# Swapping side chains on a nanobody against GlpE

The target is the thiosulfate sulfurtransferase GlpE from Thalassolituus.

Target sequence: MSFECINIAEAKTLLEENEVRIADIRDAMSFNENHMKDAVNVNNENLPEFLQNTPRDTPLIVCCYHGNSSKQAAQFFAEQGYTRVFSLDGGFEMWKMAVPELCVR

Starting nanobody, numbered sequentially like the target: QVQLVESGGGSVQAGGSLRLSCAASGRISSGYARAWFRQAPGKERENVAVIFSSPDYTYYAESVKGRFTISRDNAKNTVYLQMNSLKPEDTAVYYCAALKSGIFGPSDGREEDYWGQGTQVTVSS

Predicted complex (target, then binder):
Amino acid sequence: MSFECINIAEAKTLLEENEVRIADIRDAMSFNENHMKDAVNVNNENLPEFLQNTPRDTPLIVCCYHGNSSKQAAQFFAEQGYTRVFSLDGGFEMWKMAVPELCVR
Amino acid sequence: QVQLVESGGGSVQAGGSLRLSCAASGRISSGYARAWFRQAPGKERENVAVIFSSPDYTYYAESVKGRFTISRDNAKNTVYLQMNSLKPEDTAVYYCAALKSGIFGPSDGREEDYWGQGTQVTVSS
């Protein structure tokens, strides 16, 4: 049970080829200002609902600010049985500079 | 305002056990995870264990997995950390926390998180 780290190009490919769920673990204010298109803001309040409603074979990208805390969260999801879990290297801060066309408010 | 108070810290020889308690002064809603962090001298504070809101999902740092167990008693508003097979590397000030917006690690300081004052754990070889 483990996760993979992916860079932005790999994440774009994954998104183009699959139905992917994006878990953004940043604080709500930062998420509401700008986030990856179709991302869900996941926090401790909604985590039980997220786990109940997201199938374990769903490819899951975990996004934080810079790609560090998303590794811990990705490992947690892998331990809950998610079989395709990815931590986004560089986090949202790198994503917004590299792929602004896939960001929303 | 909710206050968290740690207890159960102290000194123990390597291989020993300690049980930390974290009592809350008031009700903490189900939207909070309860967690333990630790900070050794000269090191950054690190997450040790988390128990999420129902059901009983848990997370443990790799360095403590298999040795530490987090649990809670909702009737007493108390969270516990059972620490077994203690090592000198476990020496730190241990903090309990109630986390709403963060899943792991410290929040940005803008969140409604609660932190205890810390309790010292010293493991001698």
């Amino acid at each position: 049970m483990s996760f993979e780290c992916i860079n932005i190009a790999e994440a774009k490919t994954l998104l183009e080829e699959n139905e992917v769920r994006i878990a953004d673990i940043r604080d709500a204010m930062s998420f509401n200002e700008n986030h990856m298109k179709d991302a869900v803001n996941v926090n401790n309040e909604n985590l039980p609902e997220f786990l109940q409603n997201t199938p374990r074979d769903t490819p899951l990208i975990v996004c934080c600010y810079h790609g560090n805390s998303s590794k811990q969260a990705a490992q947690f999801f892998a331990e809950q049985g998610y079989t395709r879990v990815f931590s986004l290297d560089g986090g949202f801060e790198m994503w917004k500079m590299a792929v602004p066309e896939l960001c929303v408010r | 305002q909710v206050q968290l108070v740690e207890s159960g810290g102290g000194s123990v020889q390597a291989g020993g056990s300690l049980r930390l308690s974290c009592a809350a002064s008031g009700r903490i809603s189900s939207g909070y995870a309860r967690a333990w962090f630790r900070q050794a001298p000269g090191k950054e504070r690190e997450n040790v264990a988390v128990i999420f809101s129902s059901p009983d999902y848990t997370y443990y740092a790799e360095s403590v997995k298999g040795r530490f167990t987090i649990s809670r008693d909702n009737a007493k508003n108390t969270v516990y950390l059972q620490m077994n097979s203690l090592k000198p590397e476990d020496t730190a000030v241990y903090y309990c926390a109630a986390l709403k917006s963060g899943i792991f690690g410290p929040s940005d300081g803008r969140e409604e998180d609660y932190w205890g004052q810390g309790t010292q754990v010293t493991v001698s070889s």

All structures and outcomes here are predictions, with no affinity measurements behind them.

## Y59R

Problem: The reference, meaning the best design so far, is initially the starting nanobody. What's the predicted binding verdict on swapping its CDR2 tyrosine for arginine, Y59R?

Solution: Unfavorable: weaker predicted binding. Y59 rests against target F76, whereas the arginine variant cannot be placed reliably. A flexible, charged side chain probably suits that phenyl ring less well than tyrosine does. The reference stays.

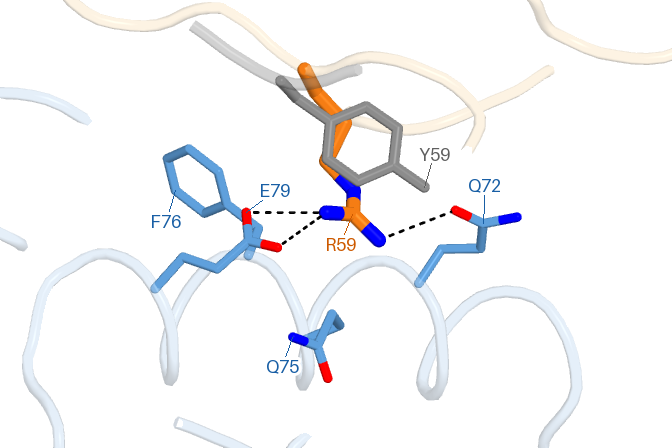
Y59R near target Q72, Q75, F76 and E79, with the old side chain gray, the new one orange and target residues blue. Each close-up shows one of several predicted models, with close polar atoms joined by dashes; a bond that most other predictions lack is treated as absent in the text.

## S54K + F104H + D108H

Problem: How would you characterise the binding outcome of S54K in CDR2 with F104H and D108H in CDR3?

Solution: Impaired predicted binding, so none is kept. In the reference, S54 grazes target P48, F104 lies against target Q72, A73 and F76, and D108 meets target Y65. The variant's position is uncertain. Polar histidine may replace F104 poorly on a partly hydrophobic surface, but any of these swaps could be responsible.

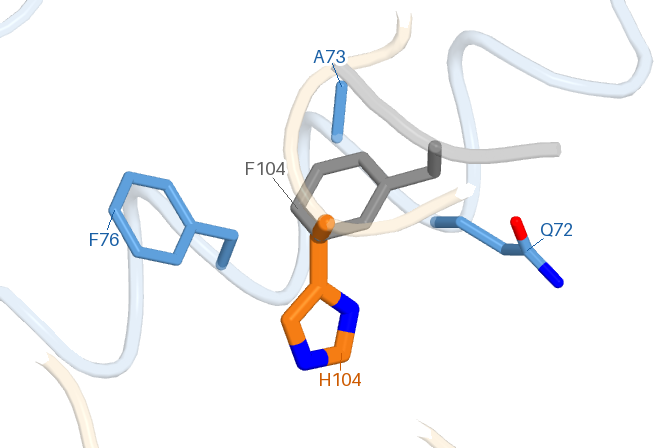
F104H beside target Q72, A73 and F76.

## F52I + I103L

Problem: Is F52I in CDR2 with I103L in CDR3 likely to make the binder stickier?

Solution: No, likely unchanged. F52 reaches target N44, L47 and F76, while the smaller isoleucine retains only N44. Position 103 keeps target I25 and trades V42 for N44 and A73, and binder F104 gains a backbone hydrogen bond to target Q72. Gains may offset losses, and the reference stands.

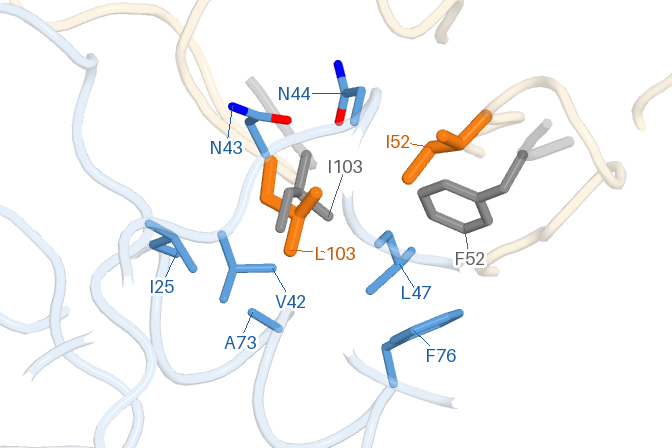
I103L and F52I among target I25, V42, N44, L47, A73 and F76.

## G31K + P55I

Problem: What's the predicted verdict on G31K in CDR1 with P55I in CDR2?

Solution: Indifferent: no real change in predicted binding. Both original residues only skim the target. K31 now forms a salt bridge with target E45, and I55 reaches target F76. Binder S54 settles against target P48, and binder Y57 and Y59 gain hydrogen bonds to target E79 and Q72. However, binder F52 and Y59 leave target F76, and Y57 leaves target L51. New contacts seem merely to replace old ones, and neither swap is kept.

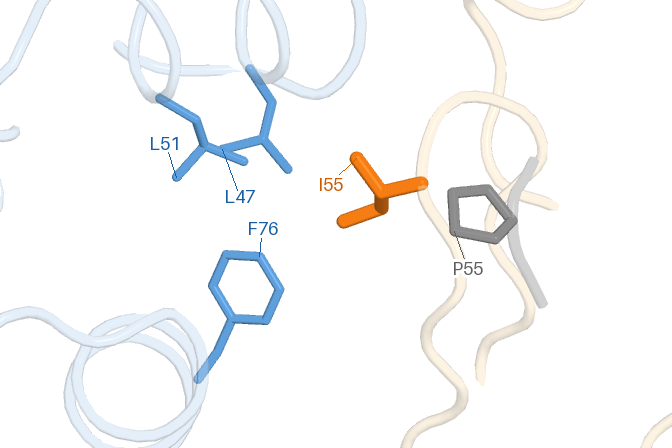
P55I near target L47, L51 and F76, with the old binder laid onto the new pose.

## F52Y + T58H

Problem: How would you characterise the effect of F52Y + T58H, both in CDR2?

Solution: Impaired binding is predicted, and the pair is dropped. F52 sits against target N44, L47 and F76, while T58 only brushes F76. The variant has no dependable docking arrangement. An added hydroxyl may be awkward beside hydrophobic residues, though the bulkier histidine could equally matter.

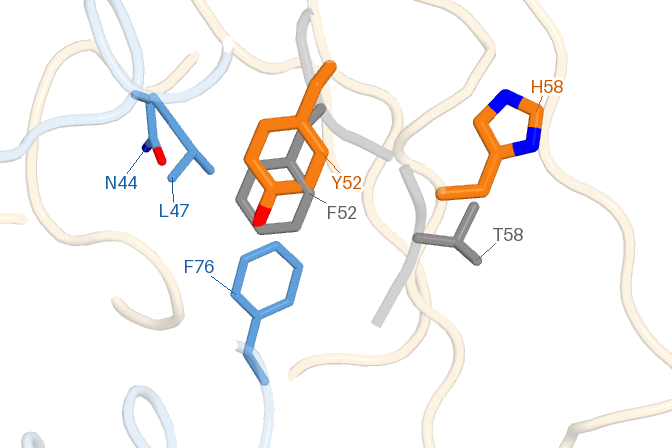
F52Y and T58H near target N44, L47 and F76.

## T58I + Y59R + G102D

Problem: Are T58I and Y59R in CDR2, with G102D in CDR3, likely to make the binder stickier?

Solution: No, likely far less sticky. Originally Y59 leans on target F76, with T58 and G102 just grazing target F76 and N44 respectively. No trustworthy complex emerges. Y59R alone does less harm, suggesting an extra cost from its companions, perhaps through losing a flexible glycine. The reference stays.

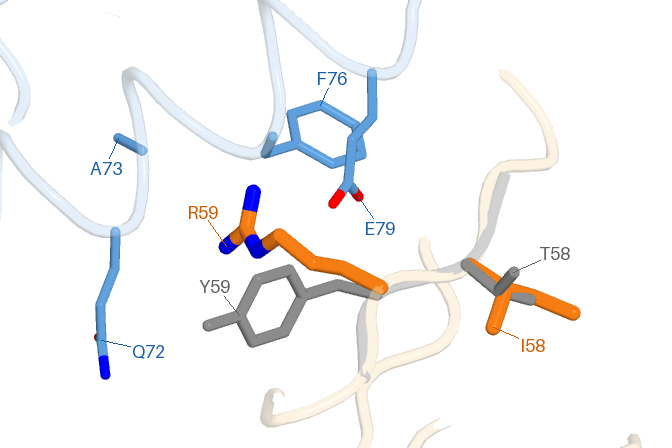
Y59R and T58I near target Q72, A73, F76 and E79, with the variant laid onto the earlier pose.

## L99F

Problem: What's the predicted binding verdict on L99F in CDR3?

Solution: Indifferent: essentially the same predicted binding. L99 makes a backbone hydrogen bond to target N44, whereas F99 presses against that residue. Binder Y59 gains a hydrogen bond to target Q72, and binder K100 meets target E45. The larger ring appears tolerated without adding value, and is not adopted.

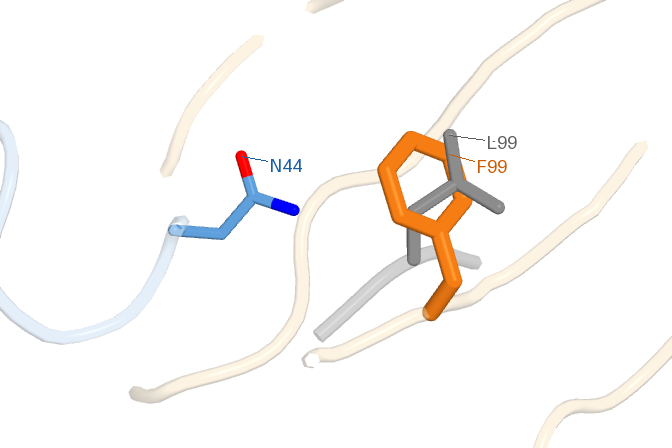
L99F beside target N44.

## Y59T

Problem: How would you characterise binding with Y59T in CDR2?

Solution: Impaired, according to the prediction. Tyrosine contacts target F76, but with threonine the binder's placement becomes doubtful. Both a short polar residue and a long charged one fall short here, suggesting that the aromatic ring matters. Y59 stays.

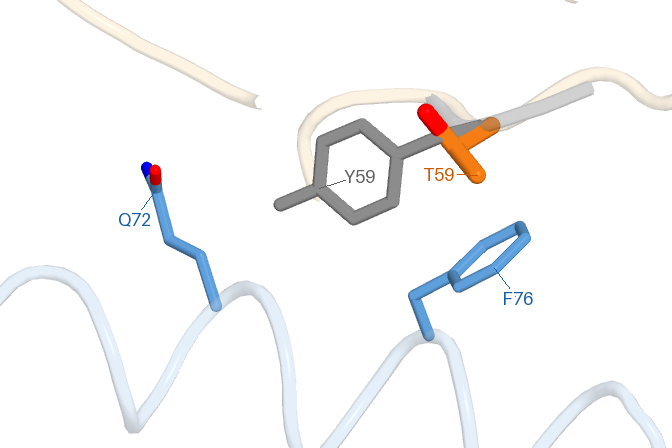
Y59T near target Q72 and F76, with the variant laid onto the earlier pose.

## Y57L + I103Y

Problem: Is Y57L in CDR2 with I103Y in CDR3 likely to make the binder stickier?

Solution: Yes, likely much stickier, and this variant becomes the reference. Position 57 moves from target L51 to L47, pairing leucine with leucine. Position 103 leaves target I25 and V42 to lie against N44 and hydrogen-bond to its backbone. Binder S30, Y32 and S53 gain backbone hydrogen bonds to target N44, while binder L99 loses its own. This polar network plausibly explains the gain, although neither swap can be credited alone.

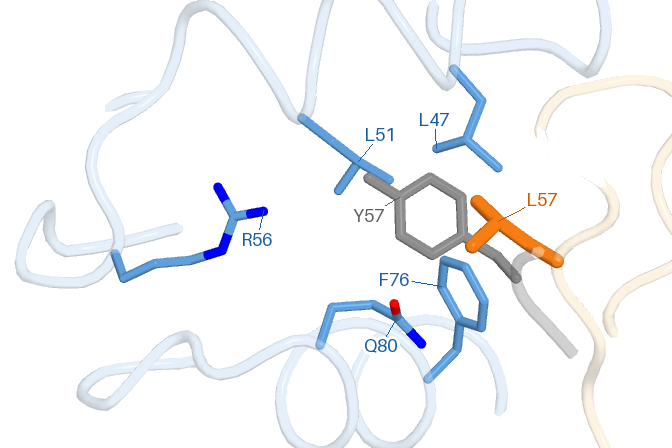
Y57L near target L47, L51, R56, F76 and Q80.

## S107D

Problem: What's the predicted binding verdict on S107D in CDR3?

Solution: Favorable: stronger predicted binding. Serine has no consistent partner, whereas aspartate touches target Y65 and hydrogen-bonds to target S69. Neighboring binder D108 gains a hydrogen bond to target H66. The longer side chain, with a carboxylate suited to accepting hydrogen bonds, probably helps secure this stretch of loop. S107D joins the reference.

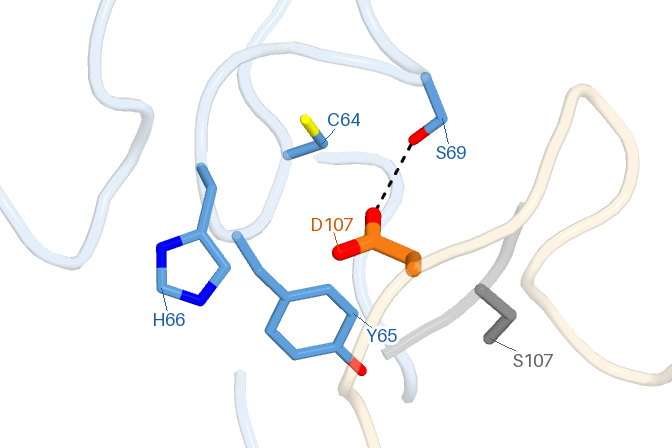
S107D beside target C64, Y65, H66 and S69.

## D108S + G109A + R110E

Problem: How would you characterise the outcome of D108S + G109A + R110E in CDR3?

Solution: Impaired predicted binding, so the reference holds. Position 108 exchanges its hydrogen bond to target H66 for contact with Y65. Position 109 loses its faint touch on target D27 and Y65. R110 only skims target D27, M29 and Y65, but E110 lies against D27. Repulsion between these acids is a plausible cause, though it is not isolated.

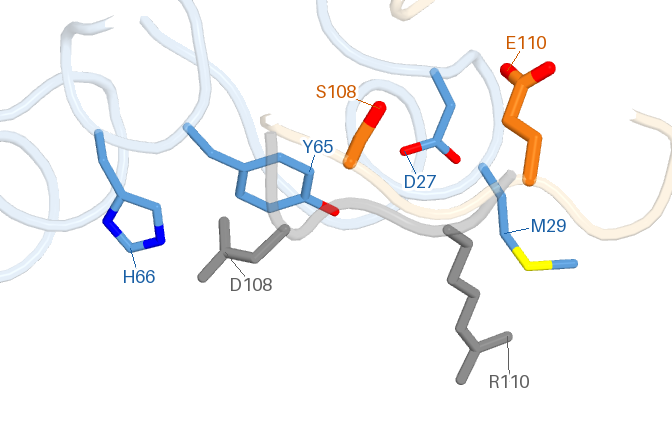
R110E and D108S near target D27, M29, Y65 and H66.

## S54T + D108K

Problem: Is S54T in CDR2 with D108K in CDR3 likely to make the binder stickier?

Solution: No, likely less sticky, and the pair is set aside. Position 54 grazes target P48 either way. K108 lies against target Y65, giving up aspartate's hydrogen bond to target H66. That loss might matter in this combination, but the pair cannot separate the swaps' effects.

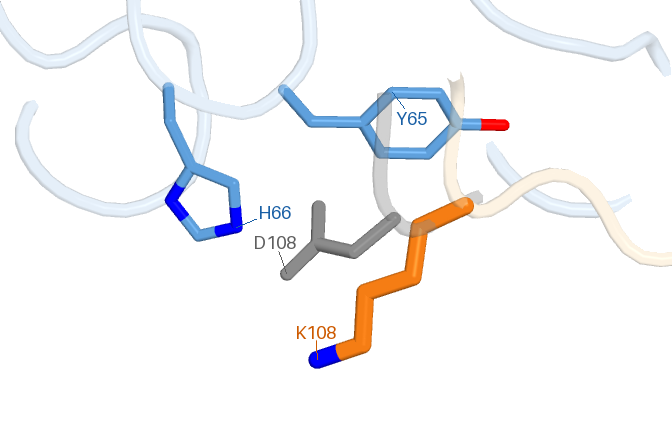
D108K beside target Y65 and H66.

## G31S + D56G + D108K

Problem: What's the predicted verdict on G31S in CDR1, D56G in CDR2 and D108K in CDR3?

Solution: Favorable: stronger predicted binding, and all three enter the reference. Where glycine merely brushes target N44 and E45, S31 makes a backbone hydrogen bond to N44. Binder K100 also bonds to that residue, backbone to backbone, while binder F52 loses contact with it and binder S101 leaves target D27. Position 56 has no lasting partner before or after.

K108 again trades target H66 for Y65, so that exchange does not by itself decide the outcome. The reinforced N44 network may help, as may reduced negative charge against an acidic target.

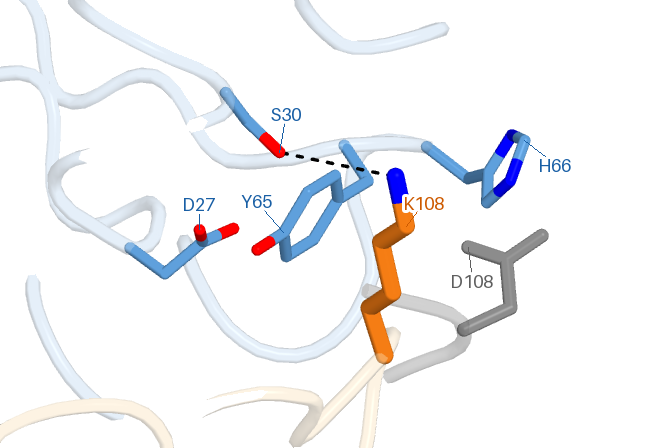
D108K near target D27, S30, Y65 and H66.

## S54T

Problem: How would you characterise binding with S54T alone in CDR2?

Solution: Unchanged, as far as the prediction can tell. S54 now rests on target P48, which threonine only grazes. Binder Y32 loses its backbone hydrogen bond to target N44 and binder L57 leaves target L51, but binder E111 moves away from the like charge of target D27. These shifts may roughly cancel. Serine stays.

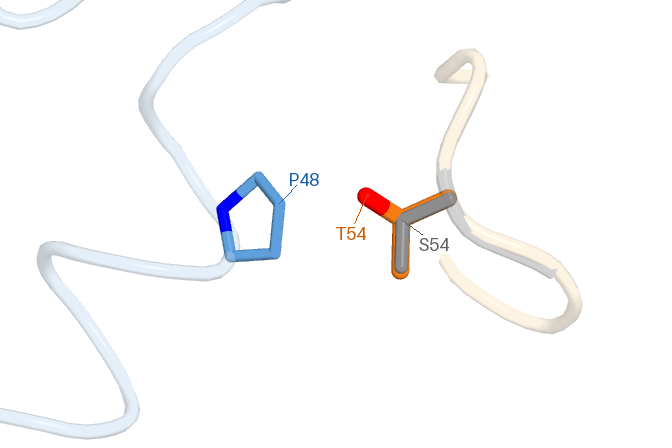
S54T beside target P48.

## Y103H

Problem: Is Y103H in CDR3 likely to make the binder stickier?

Solution: No, likely far less sticky. Histidine preserves both the packing against target N44 and the hydrogen bond to its backbone, and also touches target N43. Binder E111 loses a hydrogen bond to the backbone of target A28. The contacts hardly explain so large a drop, though tyrosine's greater size and reach may matter. Y103 stays.

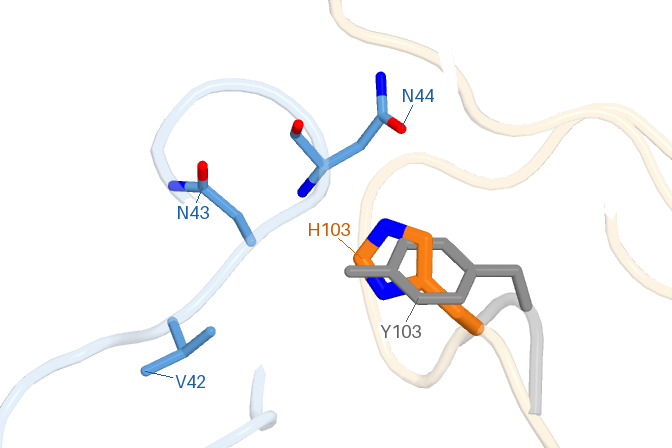
Y103H beside target V42, N43 and N44.

## A33L + K108I

Problem: What's the predicted verdict on A33L in CDR1 with K108I in CDR3?

Solution: Unfavorable: much weaker predicted binding, so both are discarded. A33 sits against target N44 and K108 against target Y65, but the variant finds no convincing fit. Leucine may crowd the hydrogen bonds around N44, or branched isoleucine may replace flexible lysine poorly.

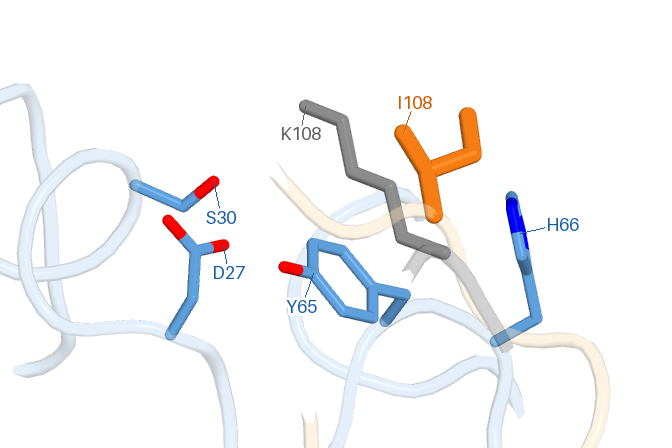
K108I near target D27, S30, Y65 and H66.

## Y59F + S101Y + F104A

Problem: How would you characterise the outcome of Y59F in CDR2 with S101Y and F104A in CDR3?

Solution: Severely impaired predicted binding, leaving the reference in place. Y59 and F104 both cover target Q72 and F76, with F104 also reaching A73, while S101 skims target I25, R26 and D27. The variant's geometry is unresolved. Removing F104's ring is a natural suspect, but added bulk at 101 or the missing hydroxyl at 59 could contribute.

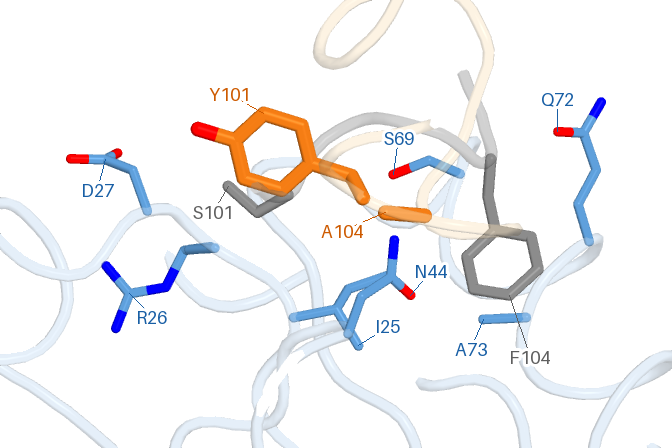
F104A and S101Y among target I25, R26, D27, N44, Q72 and A73.

## Y59S + Y103P

Problem: Is Y59S in CDR2 with Y103P in CDR3 likely to make the binder stickier?

Solution: No, likely much less sticky. S59 keeps target F76 but loses Q72. P103 scarcely reaches target N44 and lacks tyrosine's hydrogen bond. Binder K100 loses its bond to target N44, binder F104 leaves target Q72, and binder D107 leaves target Y65. A new hydrogen bond from binder N47 to target Q72 apparently cannot compensate. Both tyrosines stay, consistent with the single swaps at each position.

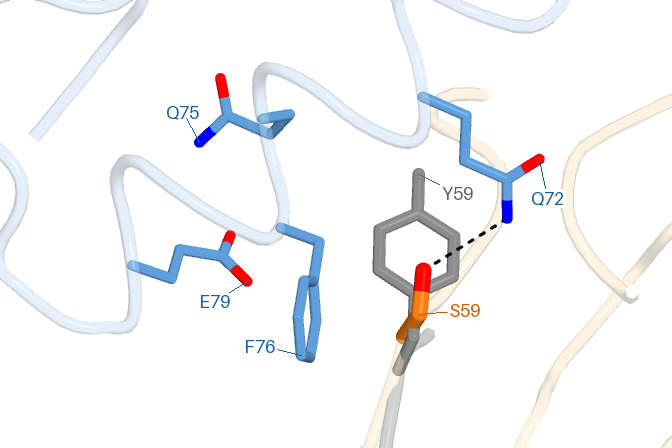
Y59S near target Q72, Q75, F76 and E79.

## The resulting design

The best design carries G31S + D56G + Y57L + I103Y + S107D + D108K. Its modelled interface is confident, and its predicted binding is far stronger than the starting nanobody's.

Final sequence: QVQLVESGGGSVQAGGSLRLSCAASGRISSSYARAWFRQAPGKERENVAVIFSSPGLTYYAESVKGRFTISRDNAKNTVYLQMNSLKPEDTAVYYCAALKSGYFGPDKGREEDYWGQGTQVTVSS

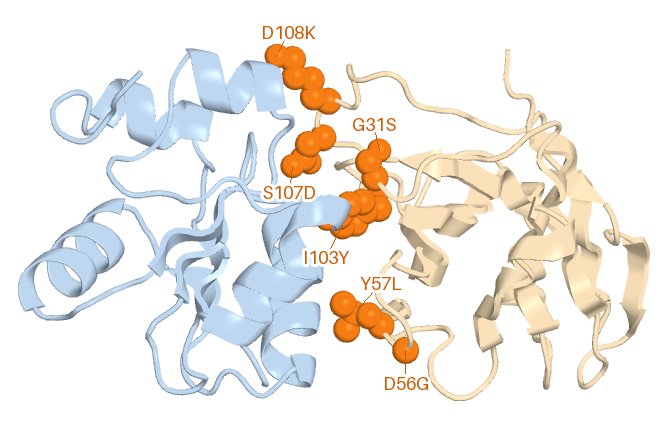
The whole final complex, with the target pale blue, the binder pale orange and side chains that differ from the start as orange spheres.

## What GlpE wants from a binder

The predictions favor surrounding target N44 with hydrogen bonds, here involving the backbone at binder S30, S31, Y32, S53 and K100. Small A33 sits alongside, and position 103 does best with tyrosine, which histidine cannot replace despite similar contacts.

They also favor hydrophobic cover across target L47, L51, Q72, A73 and F76, supplied by binder F52, L57, Y59 and F104. Aspartate at binder 107 suits target Y65 and S69, while lysine at 108 works in some company. Binder framework K65 forms a salt bridge with target E79, although that pairing is never tested.

The clearest swaps to avoid are arginine or threonine at binder 59 and histidine at 103. Combined swaps suggest, less firmly, avoiding bulk at 33, loss of the phenyl ring at 104 and further acids beside target D27. Additional contacts alone do not guarantee stronger predicted binding.